An arginine on one strand of the target, a cupin type-2 domain-containing protein from Alphaproteobacteria, marked the site where the first helix of an 87-residue minibinder turned into a loop. All structures and effects here came from computational prediction, and none was confirmed by experiment.

Target sequence: MPKLDLAAIPQTNATGYPAPFDAPVQGRWYRRLAPAAGMTQLKASHVVLKPGAWSSQRHWHRDIDELLVMVSGEAVLVDDAGEQVIHPGDIIAWPAGVENGHHLQNRSDEDCVFVVAAAGDYESDGGEYPDIDMVFDPDGYARKDGTRYETDRIP

Starting binder: GAGELSPEEREEIAEEAVERGIEYYQKNVGDEAPPAEVRKWARGIARQVLAEYLRANGLEVEYDEDFEEVLDFLTERVYREFMRRGR

Predicted structure:
Amino acid sequence: MPKLDLAAIPQTNATGYPAPFDAPVQGRWYRRLAPAAGMTQLKASHVVLKPGAWSSQRHWHRDIDELLVMVSGEAVLVDDAGEQVIHPGDIIAWPAGVENGHHLQNRSDEDCVFVVAAAGDYESDGGEYPDIDMVFDPDGYARKDGTRYETDRIP
Amino acid sequence: GAGELSPEEREEIAEEAVERGIEYYQKNVGDEAPPAEVRKWARGIARQVLAEYLRANGLEVEYDEDFEEVLDFLTERVYREFMRRGR
């Protein structure tokens, strides 16, 4: 059925961020739309940000395009140009390789909802988190001096 | 042990690890996880399924070089499916 039944798609708030950088995204709840639809050529998520939650740590991608559509509520886009409020129907696009670190914050007292799609070379991708001592590459997360963060969330 | 497994049995184990693992992966592996983290999850699930398969078929579970060789094969297969179907 091409119309997805969102209620049938599980939500998770899982993050790969090492502590303490995982804390701001605990209120980020998302449904993985692409696997639910059998799509394998792009990533897509339906995201609910609880009040106070961030979409991610502020970051940019070397090899991934991102497209975001705001569905309901509002959020603040934070990037190199500053801050702006994003309203339902607004569309944001971030081309791969543009080093403009970005994320959304829900600074309101209500949930906000957006859909984000992404595509590119996930196997080679890397990037930087301008506000914190973290970069990423295919081998994981590292401090900007090159030392690695560790995680023990393996099953 | 694991060195007694046929290519067909290795494929069966990989398929089971993928099928059991996709939902679990989607719940526990974060949206932004780098390939190395995805691979660690794939390895963990493959290890569990391999050990279970060996026991279920009356084979000894020894964590030796043969086990690690089969586990490496399984890990890559599961990782590929996680990256293709799990995101």

That arginine, the target's Arg32, formed backbone-mediated hydrogen bonds with binder Gln26 and Val29. The binder's second helix lay along target Pro138, Asp139, Ile154 and Pro155, and its third faced Glu123. Each step edited the binder and was compared with the incumbent, the best design up to that point.

## Step 1: W41F

W41F was predicted to be beneficial and became the incumbent. In the binder's second helix, Trp41 had rested against Ile154 and Pro155 at the end of the target chain, whereas Phe41 kept only Pro155. The contacts did not explain the gain, though a smaller, wholly nonpolar ring may have fitted this hydrophobic patch more easily.

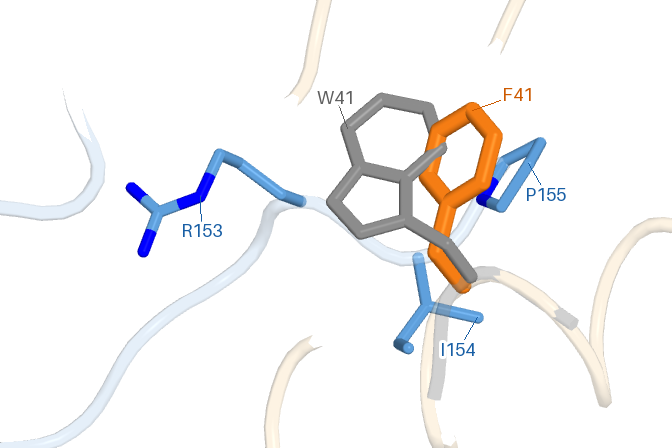
W41F beside target Arg153, Ile154 and Pro155, with the old side chain in gray, the new one in orange and target residues in blue. The close-ups each come from a single predicted structure, whose polar contacts are dashed; the text counts only contacts that most of the models share.

## Step 2: Y25M/V29L

The pair Y25M/V29L was predicted to be beneficial, and both edits were carried forward. Binder Met25, in the first helix, only grazed target Arg32, as the tyrosine had, and Leu29 in the loop preserved valine's backbone hydrogen bond to that arginine. Nearby, binder Asp31 traded its salt bridge with target Lys43 for one with Arg28, and binder Glu32 let go of Thr15. The loop seemed to have resettled, but neither edit could be credited alone.

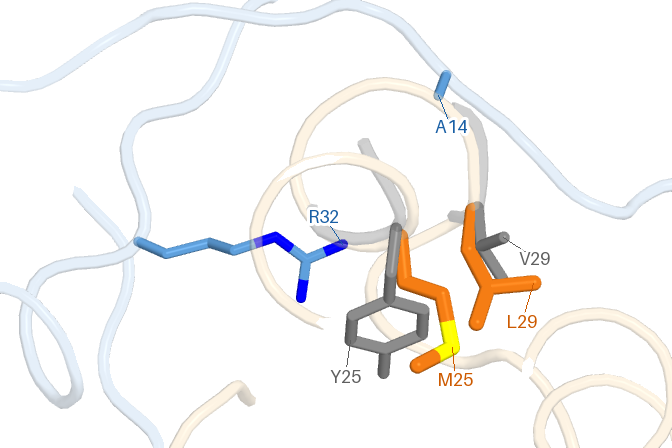
Y25M and V29L near target Ala14 and Arg32.

## Step 3: K40A

K40A was predicted to be neutral, so the incumbent stood. Lys40, in the binder's second helix, had hydrogen-bonded to target Thr151 and leaned on Ile154, while alanine merely brushed Ile154. The lysine's contacts apparently added little, as is common for a flexible side chain whose polar tip can equally well bond to water.

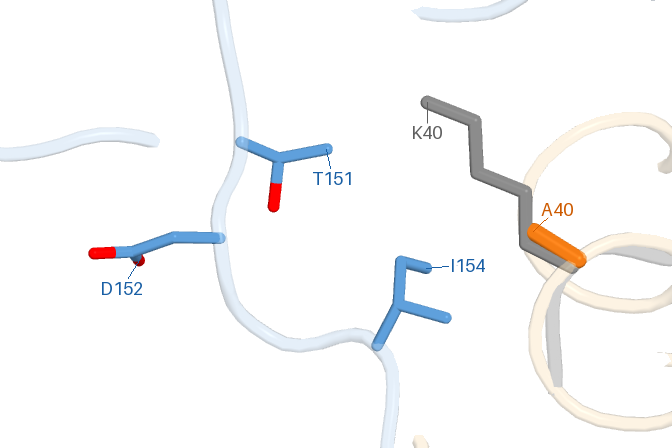
K40A with target Thr151, Asp152 and Ile154.

## Step 4: P35N/E37K

Together, P35N/E37K were predicted to be deleterious and were dropped. Binder Pro35, at the start of the second helix, had sat against target Glu123 and Pro138. Asn35 kept Pro138 and bonded to the backbone of Tyr122 and Glu123. Binder Lys37, replacing a glutamate that made little contact, reached target Thr151 and the Gly16 backbone. The new hydrogen bonds may not have repaid the loss of proline's rigidity or the cost of stripping water from polar groups.

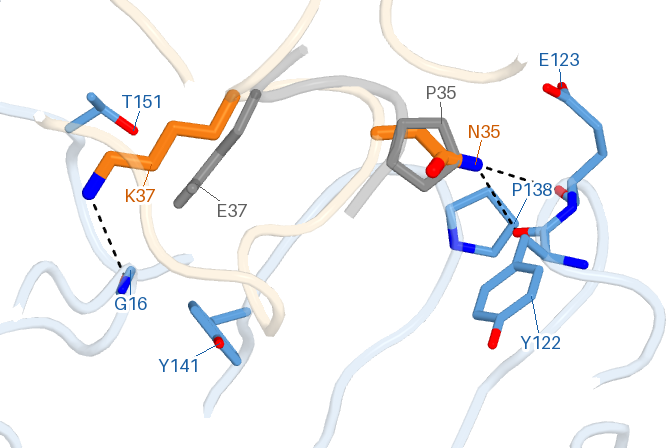
P35N and E37K among target Gly16, Tyr122, Glu123, Pro138, Tyr141 and Thr151.

## Step 5: G30F/E32A

For G30F/E32A the predicted effect was deleterious, and neither edit was kept. Binder Gly30 had skimmed the target surface, and phenylalanine pressed against Thr15, Gly16 and Tyr17. Binder Ala32 escaped the glutamate's unfavorable closeness to target Glu66 but scarcely reached Tyr141. Binder Asp31 also lost its backbone hydrogen bond with target Lys43. The loop may have needed glycine's flexibility, although the paired edit left that uncertain.

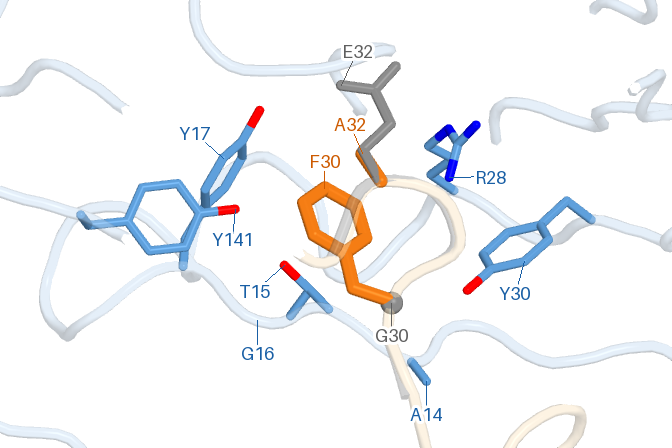
G30F and E32A near target Thr15, Gly16, Tyr17 and Tyr141.

## Step 6: E37V/M83R

E37V/M83R was predicted to be beneficial, giving a new incumbent. In the binder's second helix, Val37 settled against target Tyr141, which the glutamate had hardly reached. In the third, Met83 had been at the fringe of target Tyr122 and Glu123, whereas Arg83 lay against both and formed a salt bridge with Glu123. Binder Glu32 also regained target Thr15. Nonpolar against aromatic and positive against negative were both plausible gains, though their shares were unresolved.

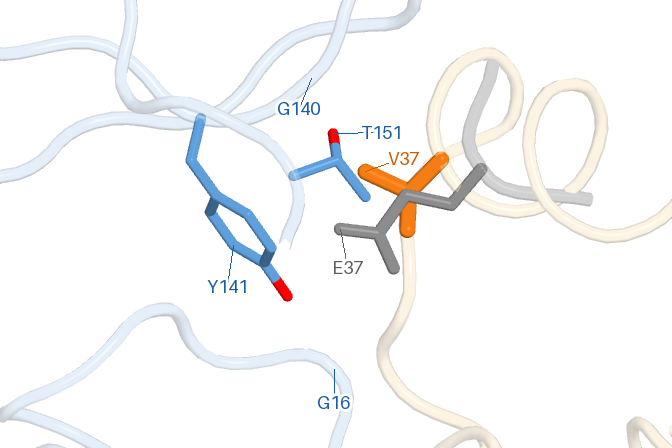
E37V with target Gly16, Gly140, Tyr141 and Thr151.

## Step 7: M25Y/G44H

M25Y/G44H was predicted to be strongly deleterious and was discarded. Binder Met25 had been in marginal contact with target Arg32, and Gly44, in the second helix, with Pro155. The variant could not be placed reliably on the target, so no new contacts could be read. Because earlier designs had accommodated Tyr25, crowding by the histidine was the likelier cause, but it was not tested alone.

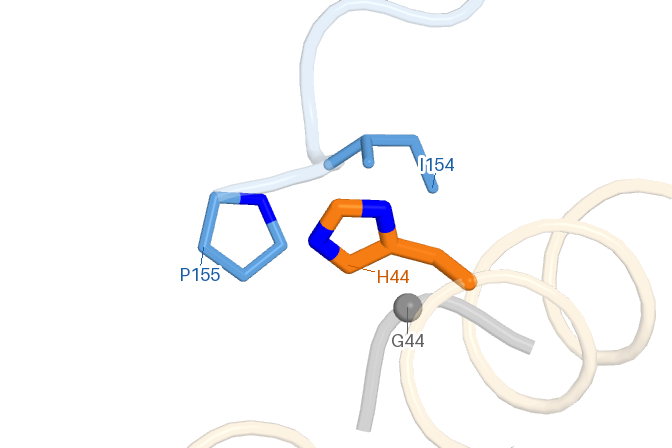
G44H beside target Ile154 and Pro155.

## Step 8: G30K/K40T

The prediction for G30K/K40T was strongly deleterious, and the incumbent remained. Binder Gly30 had lain close to target Ala14 through Gly16, Tyr30 and Arg32, and binder Lys40 had engaged Thr151 and Ile154. No trustworthy binding arrangement emerged for the variant. Since alanine had been tolerated at 40, suspicion fell on a long, positive side chain at 30, near the target's arginine, though threonine's poor fit to helices could have contributed.

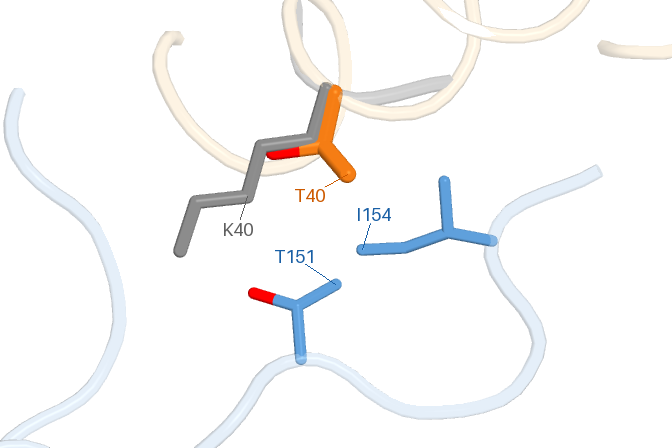
K40T laid onto the earlier design's pose, with target Thr151 and Ile154.

## Step 9: E32Y/P35R

E32Y/P35R was predicted to be deleterious and was not retained. Binder Glu32 had hydrogen-bonded to target Thr15 and Gly16, rested on Tyr17 and paired with Arg28. Tyrosine instead met His61, Tyr122 and Phe136 and bonded to Asp125. Binder Arg35 gained a salt bridge with target Asp139 but gave up proline's contact with Tyr122. Binder Ala33 and Pro34 lost their holds on target Tyr122 and Phe136, suggesting a disturbed entry into the second helix.

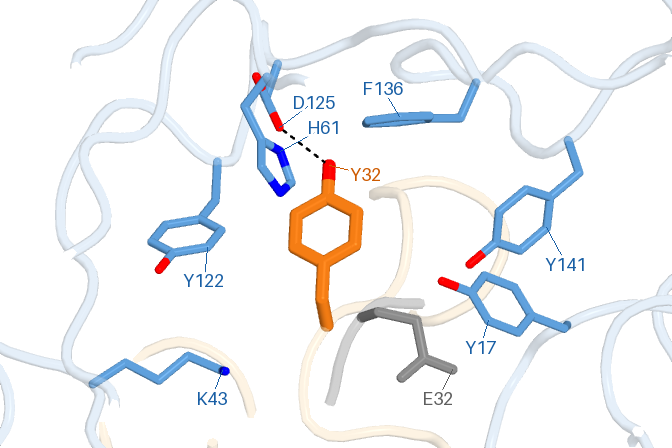
E32Y among target Tyr17, His61, Tyr122, Asp125 and Phe136.

## Step 10: M25L/R83Y

A strongly deleterious effect was predicted for M25L/R83Y, which was set aside. Binder Leu25 remained as peripheral to target Arg32 as methionine had been. Binder Tyr83 kept contact with target Tyr122 but, being uncharged, forfeited the salt bridge to Glu123. That was the most direct explanation, although binder Phe41 also slipped off target Pro155, and a structural effect of the leucine could not be excluded.

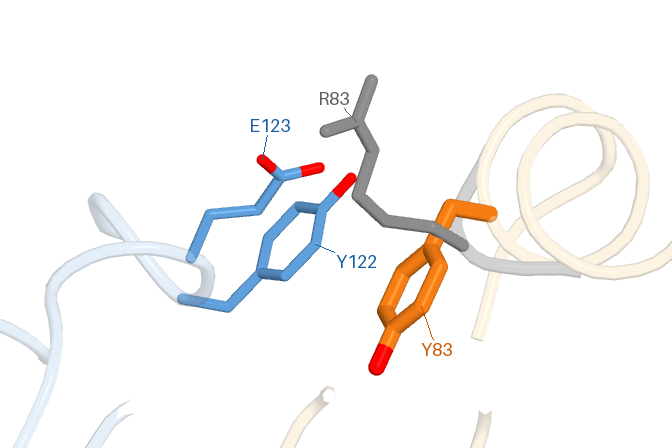
R83Y facing target Tyr122 and Glu123.

## Step 11: L29A/E32Y

L29A/E32Y was predicted to be neutral, leaving the incumbent in place. Binder Ala29 lost leucine's backbone hydrogen bond to target Arg32, but binder Gly30 picked one up. Binder Tyr32 again exchanged the glutamate's partners for target His61, Tyr122, Phe136 and Asp125. An aromatic ring could evidently be accommodated there, which pointed to P35R as the liability in step 9, unless L29A was compensating here.

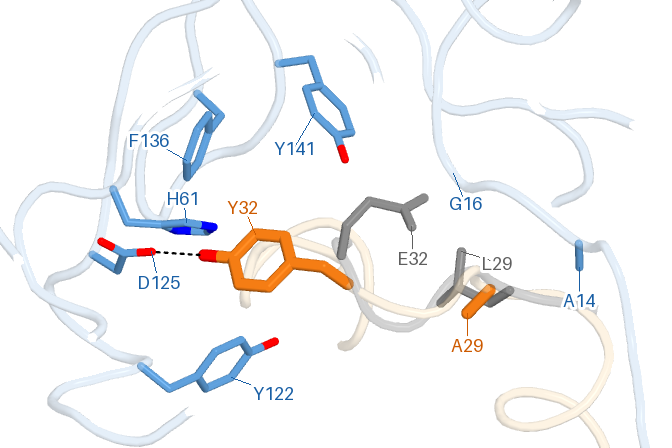
L29A and E32Y near target Ala14, Gly16, His61, Tyr122, Asp125 and Phe136.

## Step 12: Q26Y/P35I

Q26Y/P35I was predicted to be strongly deleterious and went no further. Binder Tyr26, in the first helix, still lay against target Arg32 but lacked glutamine's backbone hydrogen bond. Binder Ile35 kept target Tyr122 and swapped Pro138 for Glu123. Binder Lys27 and Asp31 lost backbone bonds to target Thr12 and Tyr30, so the loop appeared to have shifted. Either the bulky ring or the missing proline could have been responsible.

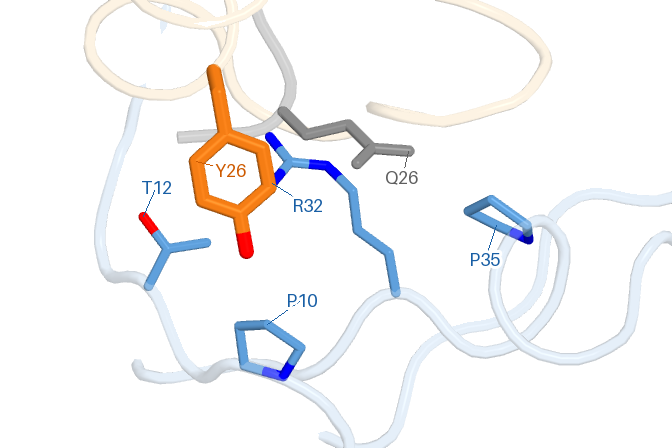
Q26Y with target Pro10, Thr12, Arg32 and Pro35.

## Step 13: R87M

On its own, R87M was predicted to be strongly deleterious, and the arginine stayed. At the binder's C-terminus, Arg87 had rested on target Tyr122 despite the like charge of target Lys43 nearby. Methionine moved to the target's Arg32 and Pro35, while binder Gln26 stopped packing against Arg32 and Ala33 lost its bond to Tyr122. Arginine's flat, charged group suits aromatic rings, and that contact may have outweighed the repulsion.

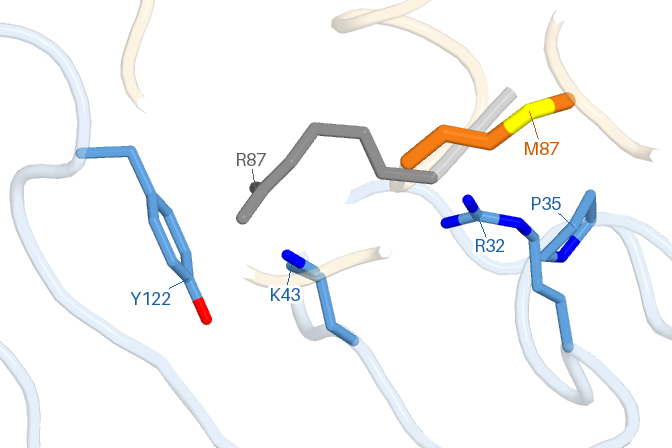
R87M among target Arg32, Pro35, Lys43 and Tyr122.

## Step 14: A36G

The effect of A36G was predicted to be neutral, and it was not adopted. Near the start of the binder's second helix, glycine lost alanine's contact with target Asp139 but preserved the main-chain hydrogen bond with Pro138. That bond needs no side chain, which probably made the methyl group dispensable.

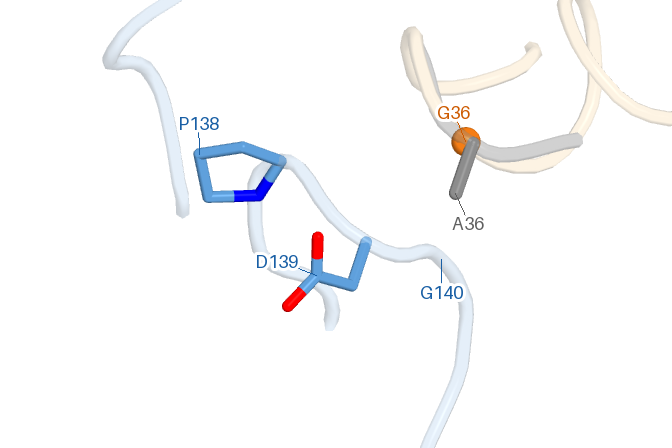
A36G beside target Pro138, Asp139 and Gly140.

## Step 15: E32R/F41V

E32R/F41V was predicted to be deleterious, so the incumbent held. The arginine at binder position 32 left the glutamate's partners for hydrogen bonds with target His59 and His61 and a salt bridge with Glu66. Binder Phe41 had by now spread across target Thr151, Arg153, Ile154 and Pro155, whereas valine reached only Pro155. Binder Val37 also lost target Tyr141. A loosened second helix may have outweighed the new polar bonds.

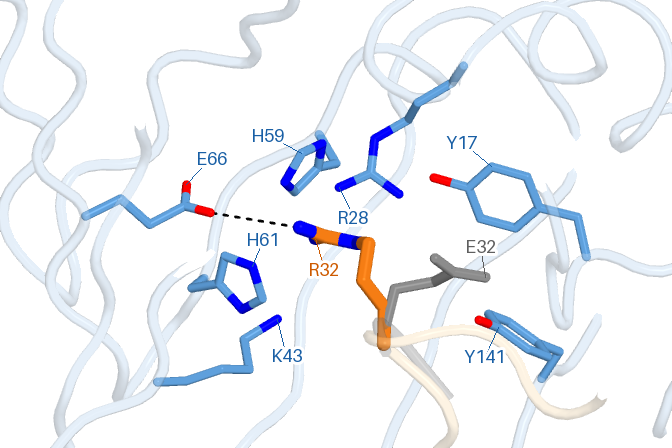
E32R among target Tyr17, Arg28, His59, His61 and Glu66.

## Step 16: K40H/Y79V

The combination K40H/Y79V was predicted to be strongly deleterious and was rejected. Binder His40 stayed on target Thr151, lost Ile154 and bonded to the Asp152 backbone. In the third helix, binder Tyr79 had lain against target Tyr122 and Glu123 and hydrogen-bonded to the latter, while valine made no lasting contact. Binder Arg83 lost Tyr122 as well. Given the earlier tolerance of K40A, removing the tyrosine was the more probable cause.

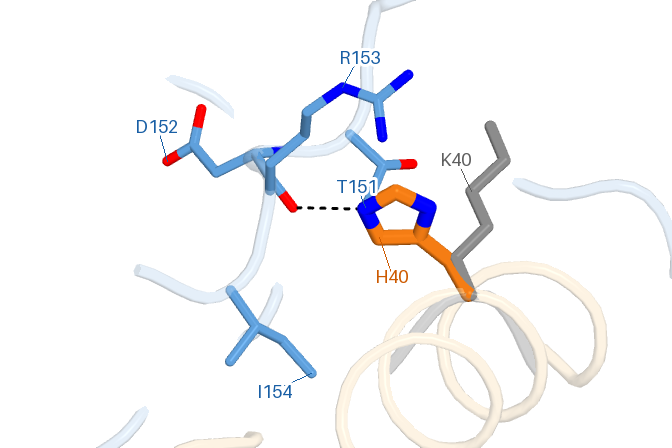
K40H with target Thr151, Asp152, Arg153 and Ile154.

## Step 17: M25F/F41M

M25F/F41M was predicted to be strongly deleterious and was not carried forward. Binder Phe25, like methionine, only grazed target Arg32. Binder Met41 made glancing contact with target Arg153, Ile154 and Pro155, where the ring had fitted closely, and binder Lys27 and Asp31 lost their bonds to target Thr12 and Tyr30. A flexible chain may have been a poor substitute for a flat ring, though Phe25 could also have altered the binder's own packing.

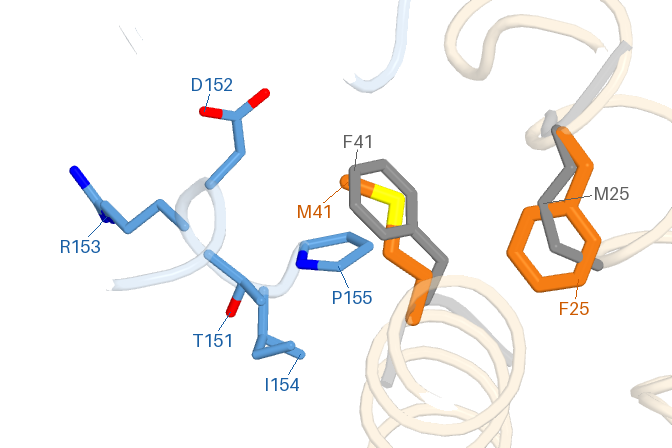
M25F and F41M, shown with target Thr151, Arg153, Ile154 and Pro155.

## The final design

The best design was the incumbent from step 6, carrying Y25M/V29L/E37V/W41F/M83R. It was predicted to be a large improvement on the start, with a confidently modelled interface.

Final binder: GAGELSPEEREEIAEEAVERGIEYMQKNLGDEAPPAVVRKFARGIARQVLAEYLRANGLEVEYDEDFEEVLDFLTERVYREFRRRGR

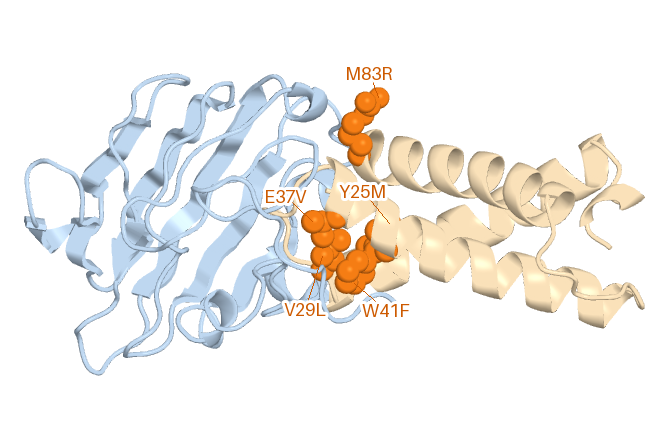
The whole final complex, with the target in pale blue, the binder in pale orange and the side chains that differ from the start as orange spheres.

## What the target wanted

Around target Tyr122 and Glu123, the predictions favored a hydrogen-bonding aromatic at binder position 79 and arginines at 83 and 87. On the second helix, they favored phenylalanine at 41 against the target's chain end and a small nonpolar residue at 37 against Tyr141. Only the preferences at 87 and for phenylalanine over tryptophan at 41 were isolated by single edits, and the rest were inferred from pairs.

Along the target's Thr12, Tyr30 and Arg32, the favored designs kept the backbone hydrogen bonds made through binder positions 26 to 31, with methionine at 25, glutamine at 26 and glycine at 30. Binder position 36 tolerated glycine, 40 tolerated alanine, and 32 accepted tyrosine alongside L29A. The predictions argued against enlarging binder Gly30 or Gly44, replacing its Pro35, giving up the ring at 41 or 79, and removing either arginine beside target Tyr122, even to relieve a like-charge contact.